Tuning a minibinder against an archaeal SCP2 domain protein

The target was an SCP2 domain-containing protein from a Candidatus Lokiarchaeota archaeon: MDKKEFQVKMLFYLMLKSLDEIVKVDEELQEEMEDFKAKIQWKIGNFTGYQVFKDGKYSWVIDKEIEDPDVTMTIRDLDVAKDFFTGELDGTSAYMSGVLQIEGNLLLTMTYNSLAEYIIDYLKPLIEG

The starting binder was a 69-residue helical miniprotein: SEEDEEELEEAYEEVEDVLSRVIFKGEKPSEDDIETMRRFKRLAAKAGDKASKEVRNALDAVEELLALQ

In silico complex, binder last:
């Protein structure tokens, strides 16, 4: 695994883990999660992982695929993945340009982007500086 | 034609705003938003295989949303 692959995997891990921690302290995120139900499979270069939202609860697994996901989100290019996870590339733009490929429930995936903004907002000082 | 390309480009910009609000922010489309999506669909269909990748991806999203209406 080269340096870029390592960096992207750590950003992917951070995306997956951060929601678990932010939900403990952010009441708005807690409220948004109450009605969100989704099984999201990610494929980032050669990496896999998934997220499960159910009954106001969030869980995740890295390096594994989930059976019967509602949506599968694929980013093949590691530079694109880096920009996506750091907030430099938003989900709508990524989808419309085709650098983010989506199989399954498209609306679910794009709705996920509003939750992902919490990750960017909380990590922004670390990313910028 | 040049006029058709300009019309499609305008419709794409308008529908991009709709898709961003409806999909990204989870808003329900208004009647005006639905008409914007329908106009875009007609113009994108007219362009057929000549439509850009961005236009075709937007069309897929528009078709999904219109099917829910």
């Amino acid at each position: 695994m080269d340096k870029k692959e390592f960096q992207v995997k750590m950003l992917f891990y951070l995306m997956l883990k951060s929601l678990d921690e932010i939900v403990k302290v952010d009441e708005e995120l807690q409220e948004e999660m109450e009605d969100f139900k989704a099984k999201i499979q990610w494929k980032i270069g050669n990496f896999t992982g998934y997220q499960v939202f159910k009954d106001g609860k969030y869980s995740w697994v890295i390096d594994k695929e989930i059976e019967d996901p509602d949506v599968t989100m694929t980013i093949r290019d590691l530079d694109v993945a880096k920009d996506f996870f750091t907030g430099e590339l938003d989900g709508t733009s990524a989808y419309m340009s085709g650098v983010l490929q989506i199989e399954g429930n498209l609306l679910l995936t794009m709705t996920y982007n509003s939750l992902a903004e919490y990750i960017i907002d909380y990590l922004k000082p670390l990313i910028e500086g | 034609s040049e006029e058709d390309e300009e019309e499609l480009e305008e419709a794409y910009e308008e529908v991009e705003d709709v898709l961003s609000r409806v999909i990204f922010k989870g808003e329900k489309p208004s009647e005006d938003d639905i008409e914007t999506m329908r106009r875009f669909k007609r113009l994108a269909a007219k362009a057929g295989d000549k439509a850009s990748k961005e236009v075709r991806n937007a069309l897929d999203a528009v078709e999904e949303l219109l099917a829910l209406q």

The site on the target was mostly helical and rich in nonpolar side chains, including Tyr95, Met96, Leu106, Leu107 and Met110. Met73 and Ile102 joined it from strands, while Thr92, Asn113 and the loop around Gly104 offered polar groups. All structures here were predicted, and each verdict on binding came from scoring the modelled interface, with nothing measured. Each candidate was compared with the parent sequence, meaning the best design up to that point. The starting binder could not be placed on the target with confidence.

The first mutation, Ile23→Met, in the loop after the binder's first helix, was predicted to be helpful. The binder now took a defined position, with Met23 resting against the target's Tyr95 and Leu106. Methionine is longer than isoleucine and unbranched, which may have helped it reach this greasy surface. The candidate became the parent sequence.

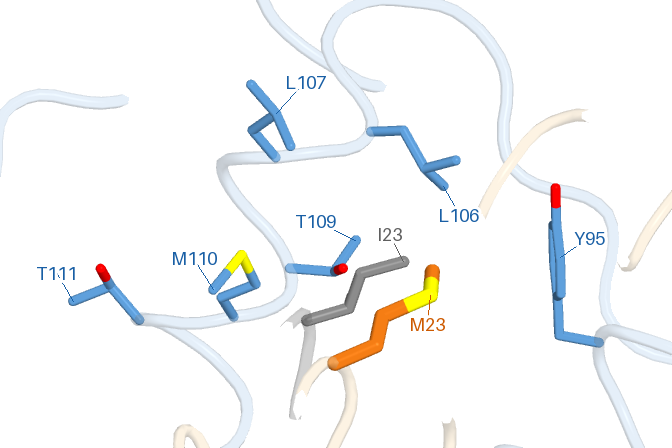
Ile23→Met near target Tyr95, Leu106 and Met110, with the old side chain gray, the new one orange and target residues blue. Here and below, any dashes link polar atoms that lie close in one sampled model; the text counts only contacts that most of the models share.

Ser20→Phe + Phe24→Arg + Asn57→Leu was inferior by the score and was dropped. In the parent sequence, Ser20 hydrogen-bonded to target Thr92, and Phe24 in the loop lay against target Gly91, Thr92, Tyr95 and Asn113. Asn57, on the third helix, bonded to the backbone of target Tyr95 and Met96, which a leucine side chain cannot do. The candidate had no reliable placement, and any of the three mutations could have been responsible.

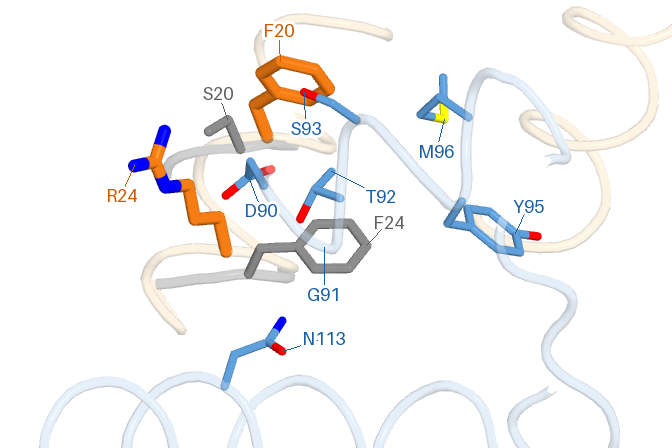
Phe24→Arg and Ser20→Phe with target Gly91, Thr92, Tyr95 and Asn113.

Reversing a loop charge with Lys25→Glu was predicted to be harmless, though it was not kept. The lysine had only grazed target Glu117, and the glutamate found no lasting partner, so that charge pair probably mattered little. Elsewhere, binder Leu19 gained contact with target Met96 while binder Met23 left target Leu106.

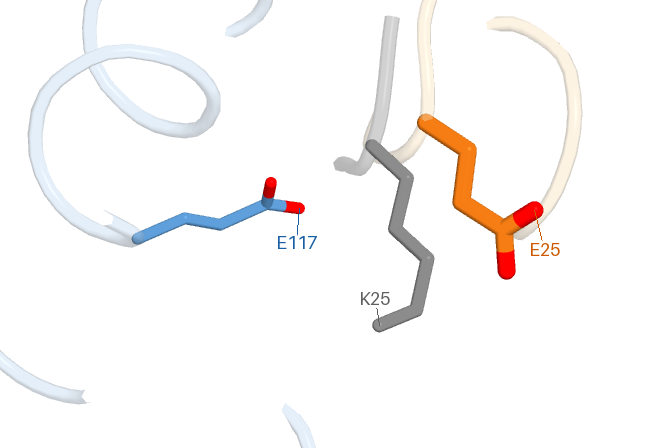
Lys25→Glu beside target Glu117.

Phe24→Glu + Lys41→Ala + Ala51→Ser was predicted to be tolerated, leaving the parent sequence in place. Glu24 exchanged the ring's broad packing for hydrogen bonds to target Thr92 and sat close to the like charge of target Asp90. Binder Met23 picked up target Thr92 and Met110, and these new contacts may have offset the loss. Binder positions 41 and 51 made no lasting contact before or after.

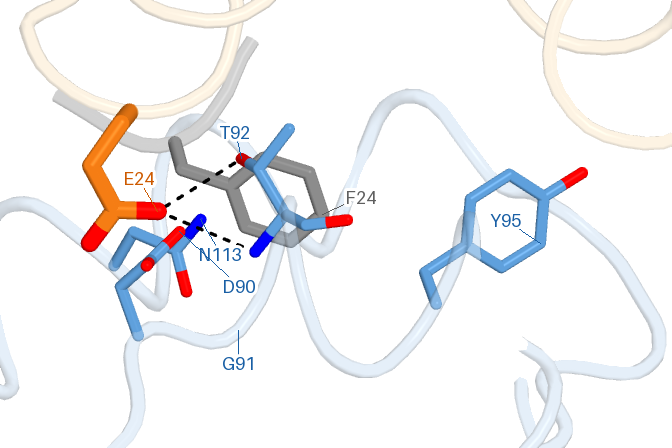
Phe24→Glu among target Asp90, Thr92, Tyr95 and Asn113.

On the third helix, Glu64→Gln was predicted to be advantageous and was carried forward. Both side chains leaned on target Leu106 and Leu107, but glutamine also hydrogen-bonded to the backbone of target Gly104 and Leu106. An amide can donate hydrogen bonds to backbone carbonyls whereas a charged carboxylate cannot, which likely explains the gain. The binder's neighboring Leu65 also settled onto target Leu107.

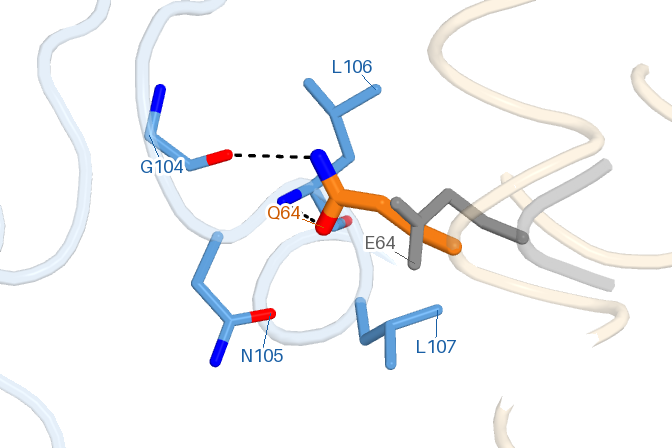
Glu64→Gln beside target Gly104, Asn105, Leu106 and Leu107.

One helical turn away, Asp60→Lys was superior by the score and joined the parent sequence. Old and new residues alike only brushed target Tyr95 and Leu106, so the contacts did not explain the result. Both proteins carry a net negative charge, and reduced long-range repulsion is one possibility.

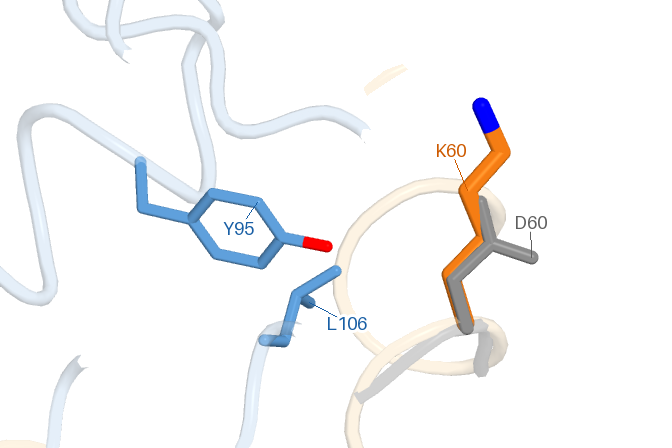
Asp60→Lys near target Tyr95 and Leu106.

Ala58→Trp was predicted to be severely damaging and was discarded. The small alanine on the third helix had sat directly against target Met96, and with tryptophan the binder no longer docked convincingly. There was probably no room for a large ring where the two proteins approached so closely.

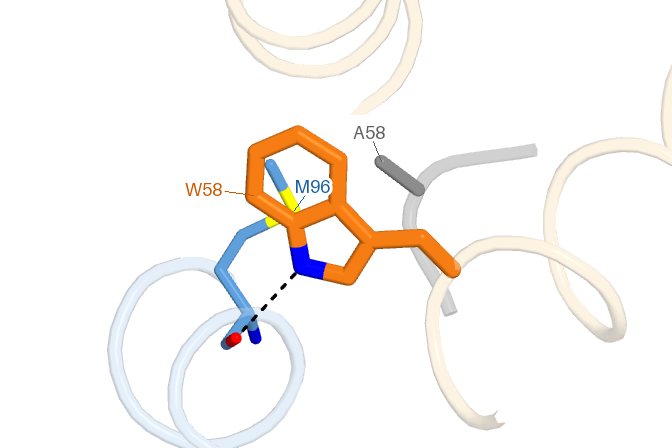
Ala58→Trp with target Met96.

With Lys53→Ser, also on the third helix, the score hardly moved, and lysine stayed. It had skimmed target Met96, Ser97 and Gly98, while serine skimmed only Met96. Shortening a side chain at this rim of the interface apparently cost little.

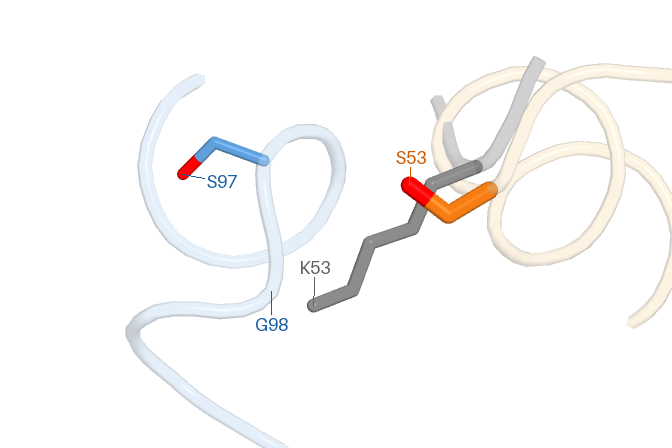
Lys53→Ser near target Ser97 and Gly98.

Glu7→Ala + Met23→Leu + Lys53→Leu was predicted to be helpful, and all three mutations were kept. Leu23 lay on target Met110, whereas the methionine had lain on target Leu106. Leu53 remained as peripheral as the lysine, position 7 in the first helix had no lasting target contact, and binder Ala61 eased off target Tyr95. Repacking at position 23 was a plausible cause, but no mutation was tested alone.

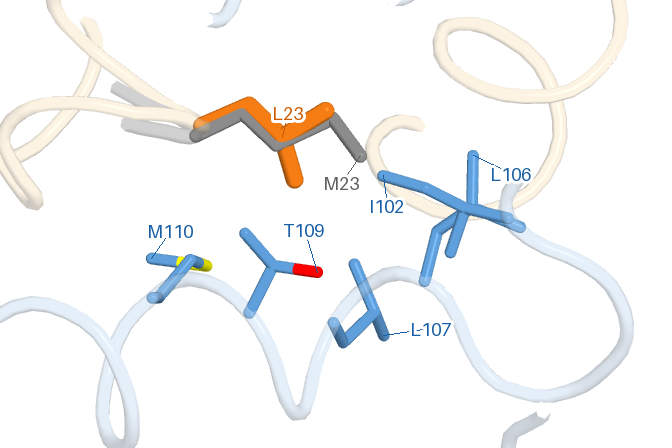
Met23→Leu among target Ile102, Leu106, Thr109 and Met110.

Val22→Thr, at the end of the first helix, was predicted to be harmless but was not adopted. Threonine has nearly the shape of valine, with a hydroxyl replacing a methyl group. Each made only glancing contact with target Met110, so the added polarity probably had little to disturb.

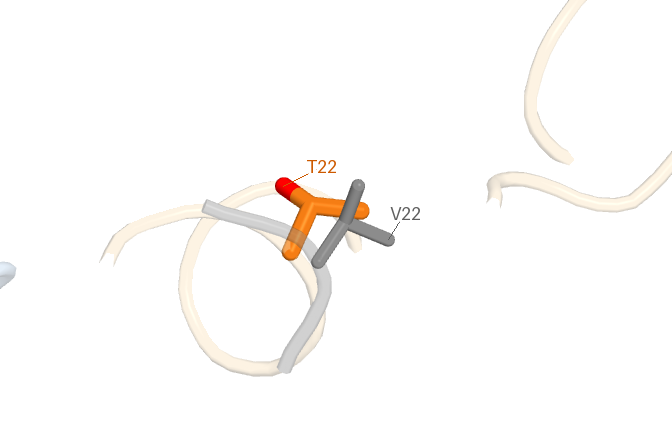
Val22→Thr, with no target residue close enough to be drawn.

Val22→Ala + Glu54→Ile + Ala58→Gly came out far inferior by the score and was rejected. Position 22 still grazed target Met110 and position 54 still pressed on target Met96, but Gly58 lost most of the alanine's contact with that methionine. New packing of binder Leu23 on target Leu106 and binder Ala61 on target Tyr95 did not compensate. Glycine also tends to destabilize helices, making it a reasonable but unproven suspect.

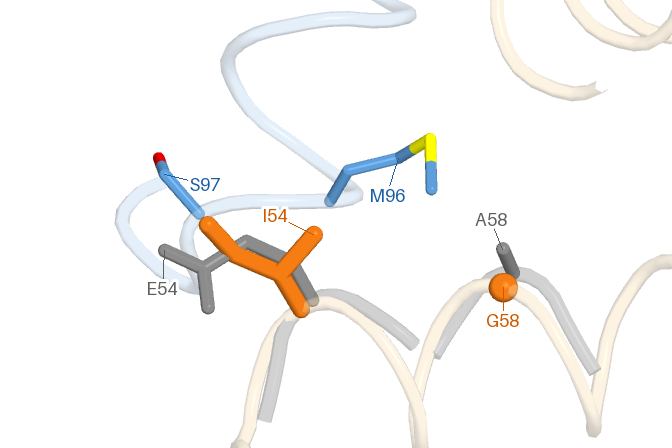
Glu54→Ile and Ala58→Gly beside target Met96 and Ser97.

The candidate carrying Ser20→Leu + Phe24→Trp + Leu53→Tyr was predicted to be very harmful and went no further. Leu20 touched target Thr92 without the serine's hydrogen bond. Trp24 kept target Gly91, Thr92 and Asn113 but lost Tyr95, Ile102 and Thr109, suggesting that the larger ring fitted less deeply. Tyr53 gained packing on target Ser97 and Gly98, while binder Asn57 lost its packing on target Met96. The three enlargements could not be judged separately.

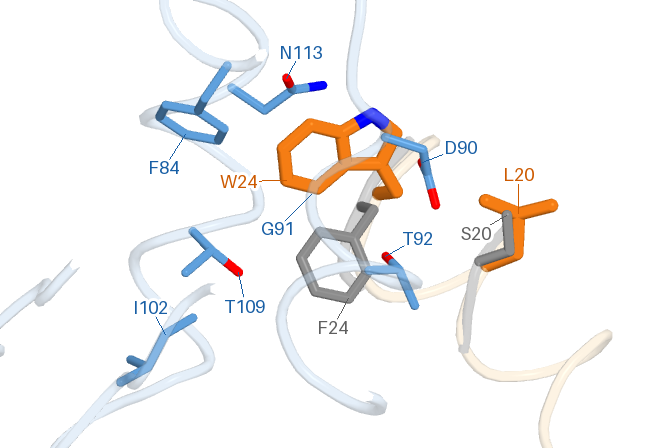
Phe24→Trp and Ser20→Leu with target Thr92, Ile102, Thr109 and Asn113.

Ser20→Thr + Leu23→Ile + Leu53→Val was inferior by the score, so the parent sequence stood. Thr20 preserved the hydrogen bond to target Thr92, and Val53 stayed at the rim. Ile23 gained a backbone hydrogen bond to target Asn113 but lost the packing on target Met110. Together with the first candidate, this suggested that isoleucine, which branches next to the backbone, suited the loop poorly.

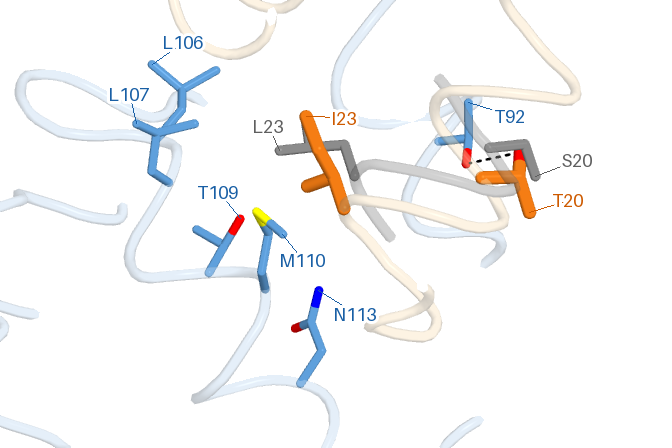
Leu23→Ile and Ser20→Thr near target Thr92, Met110 and Asn113.

Changing the third helix by Asn57→Asp + Ala61→Phe + Gln64→Glu was predicted to be highly damaging, and the candidate was set aside. No trustworthy complex emerged. The amides that had bonded to the target backbone at Tyr95, Met96, Gly104 and Leu106 became acids, poorly suited to facing carbonyls. Phenylalanine also added bulk where alanine had just reached target Tyr95 and Leu106. Either effect, or both, could have contributed.

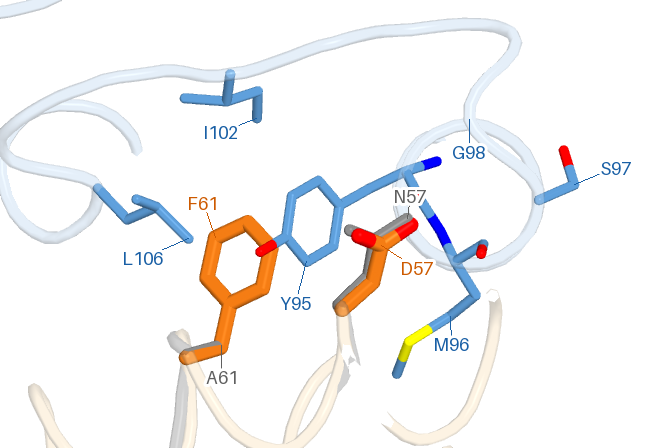
Asn57→Asp and Ala61→Phe, laid onto the earlier design's pose, with target Tyr95, Met96 and Leu106.

Leu19→Ala + Val22→Thr + Glu31→Lys was predicted to be advantageous and became the parent sequence. On the first helix, position 19 gave up its packing on target Met96. The backbones of binder Ala19 and Leu23 now hydrogen-bonded to target Thr92, which binder Ser20 released. Binder Phe24 left target Tyr95 and reached target Met73 and Leu100. Thr22, earlier neutral alone, still skimmed target Met110, and position 31 on the second helix had no lasting contact. The smaller residue at 19 may have let the loop reseat, although a charge effect from Lys31 could not be excluded.

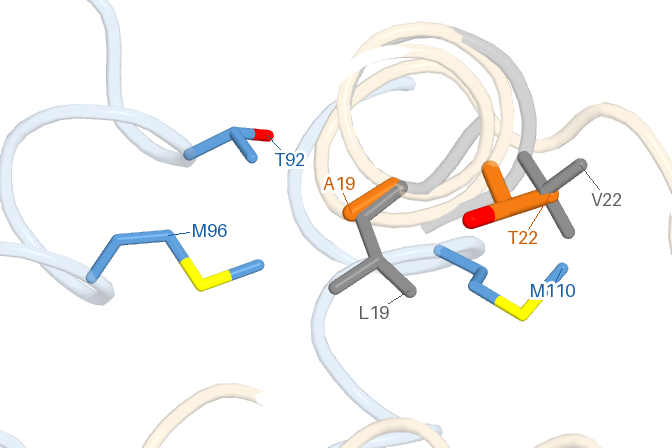
Leu19→Ala and Val22→Thr with target Thr92, Met96 and Met110.

Ala19→Leu + Lys60→Arg + Leu65→Tyr was predicted to be harmful and was not retained. Leu19 regained target Met96, which binder Tyr12 and Glu16 also touched. Tyr65 reached target Met110 as well as Leu107, and Arg60 made only faint contacts. However, binder Leu23 lost its backbone bond to target Thr92, and binder Phe24 lost target Met73. This partial reversal supported the idea that a small residue at 19 helped seat the loop, and that extra packing elsewhere was no substitute.

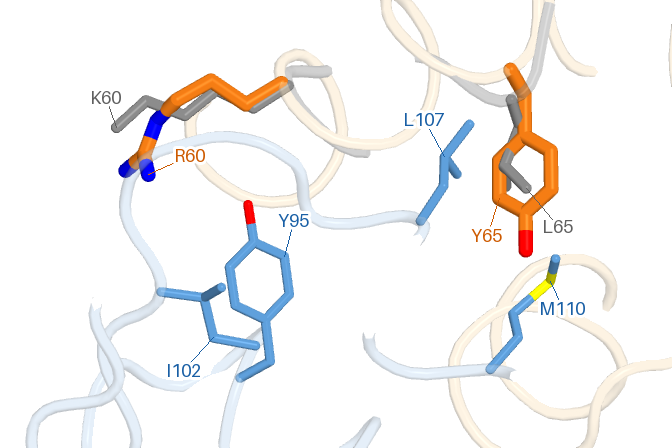
Leu65→Tyr and Lys60→Arg among target Tyr95, Ile102, Leu107 and Met110.

Ala61→Gln, on the third helix, was far inferior by the score and was discarded. Alanine had only lightly touched target Tyr95 and Leu106, yet glutamine left the binder without a dependable placement. A light contact can mark a tight space, and both glutamine and the earlier phenylalanine may have been too large for this one.

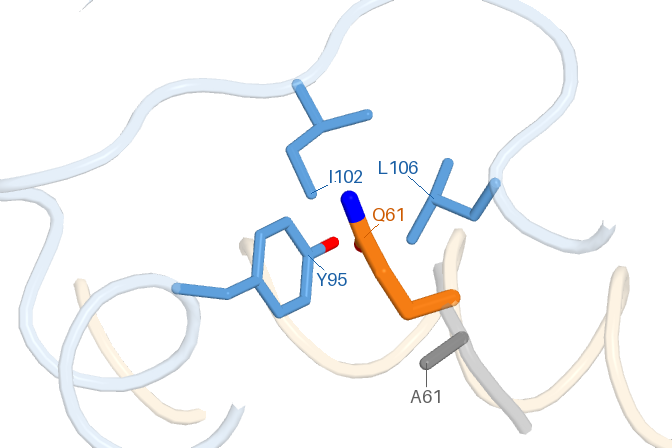
Ala61→Gln, laid onto the earlier design's pose, near target Tyr95, Ile102 and Leu106.

The best design overall carried Glu7→Ala + Leu19→Ala + Val22→Thr + Ile23→Leu + Glu31→Lys + Lys53→Leu + Asp60→Lys + Glu64→Gln. It was far superior to the start by the score, and its interface was predicted with confidence.

Its sequence was: SEEDEEALEEAYEEVEDVASRTLFKGEKPSKDDIETMRRFKRLAAKAGDKASLEVRNALKAVEQLLALQ

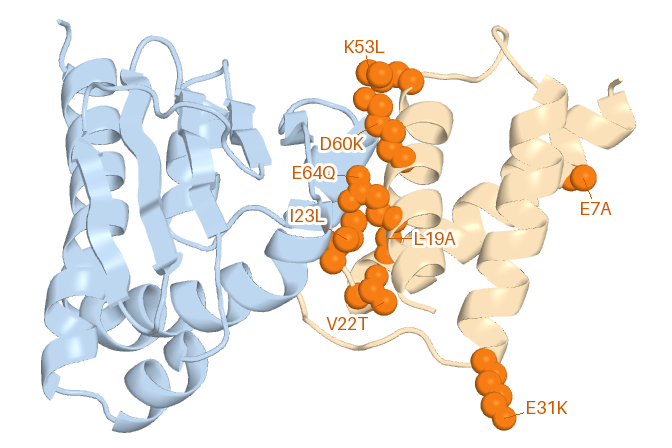
The whole final complex, with the target pale blue, the binder pale orange and side chains that differ from the start as orange spheres.

Against this target, the predictions favored a third helix with neutral amides that could bond to exposed backbone: Asn57 facing target Tyr95 and Met96, and Gln64 facing target Gly104 and Leu106. Between them they favored alanine at binder positions 58 and 61, while binder Leu65 and Leu68 covered target Leu107. In the binder's loop they favored leucine or methionine over isoleucine at 23. Phe24 lay among target Met73, Leu100, Ile102 and Thr109, although glutamate had been tolerated at that position in an earlier background. Alanine at binder position 19 accompanied the best arrangement, with backbone hydrogen bonds to target Thr92, and lysine was preferred to aspartate at 60 for no clear structural reason.

The predictions argued most clearly against added bulk at binder positions 58 and 61. With less certainty, because the mutations came in groups, they also disfavored glycine at 58, arginine or tryptophan at 24, large nonpolar residues at 20, and loss of the amide at 57.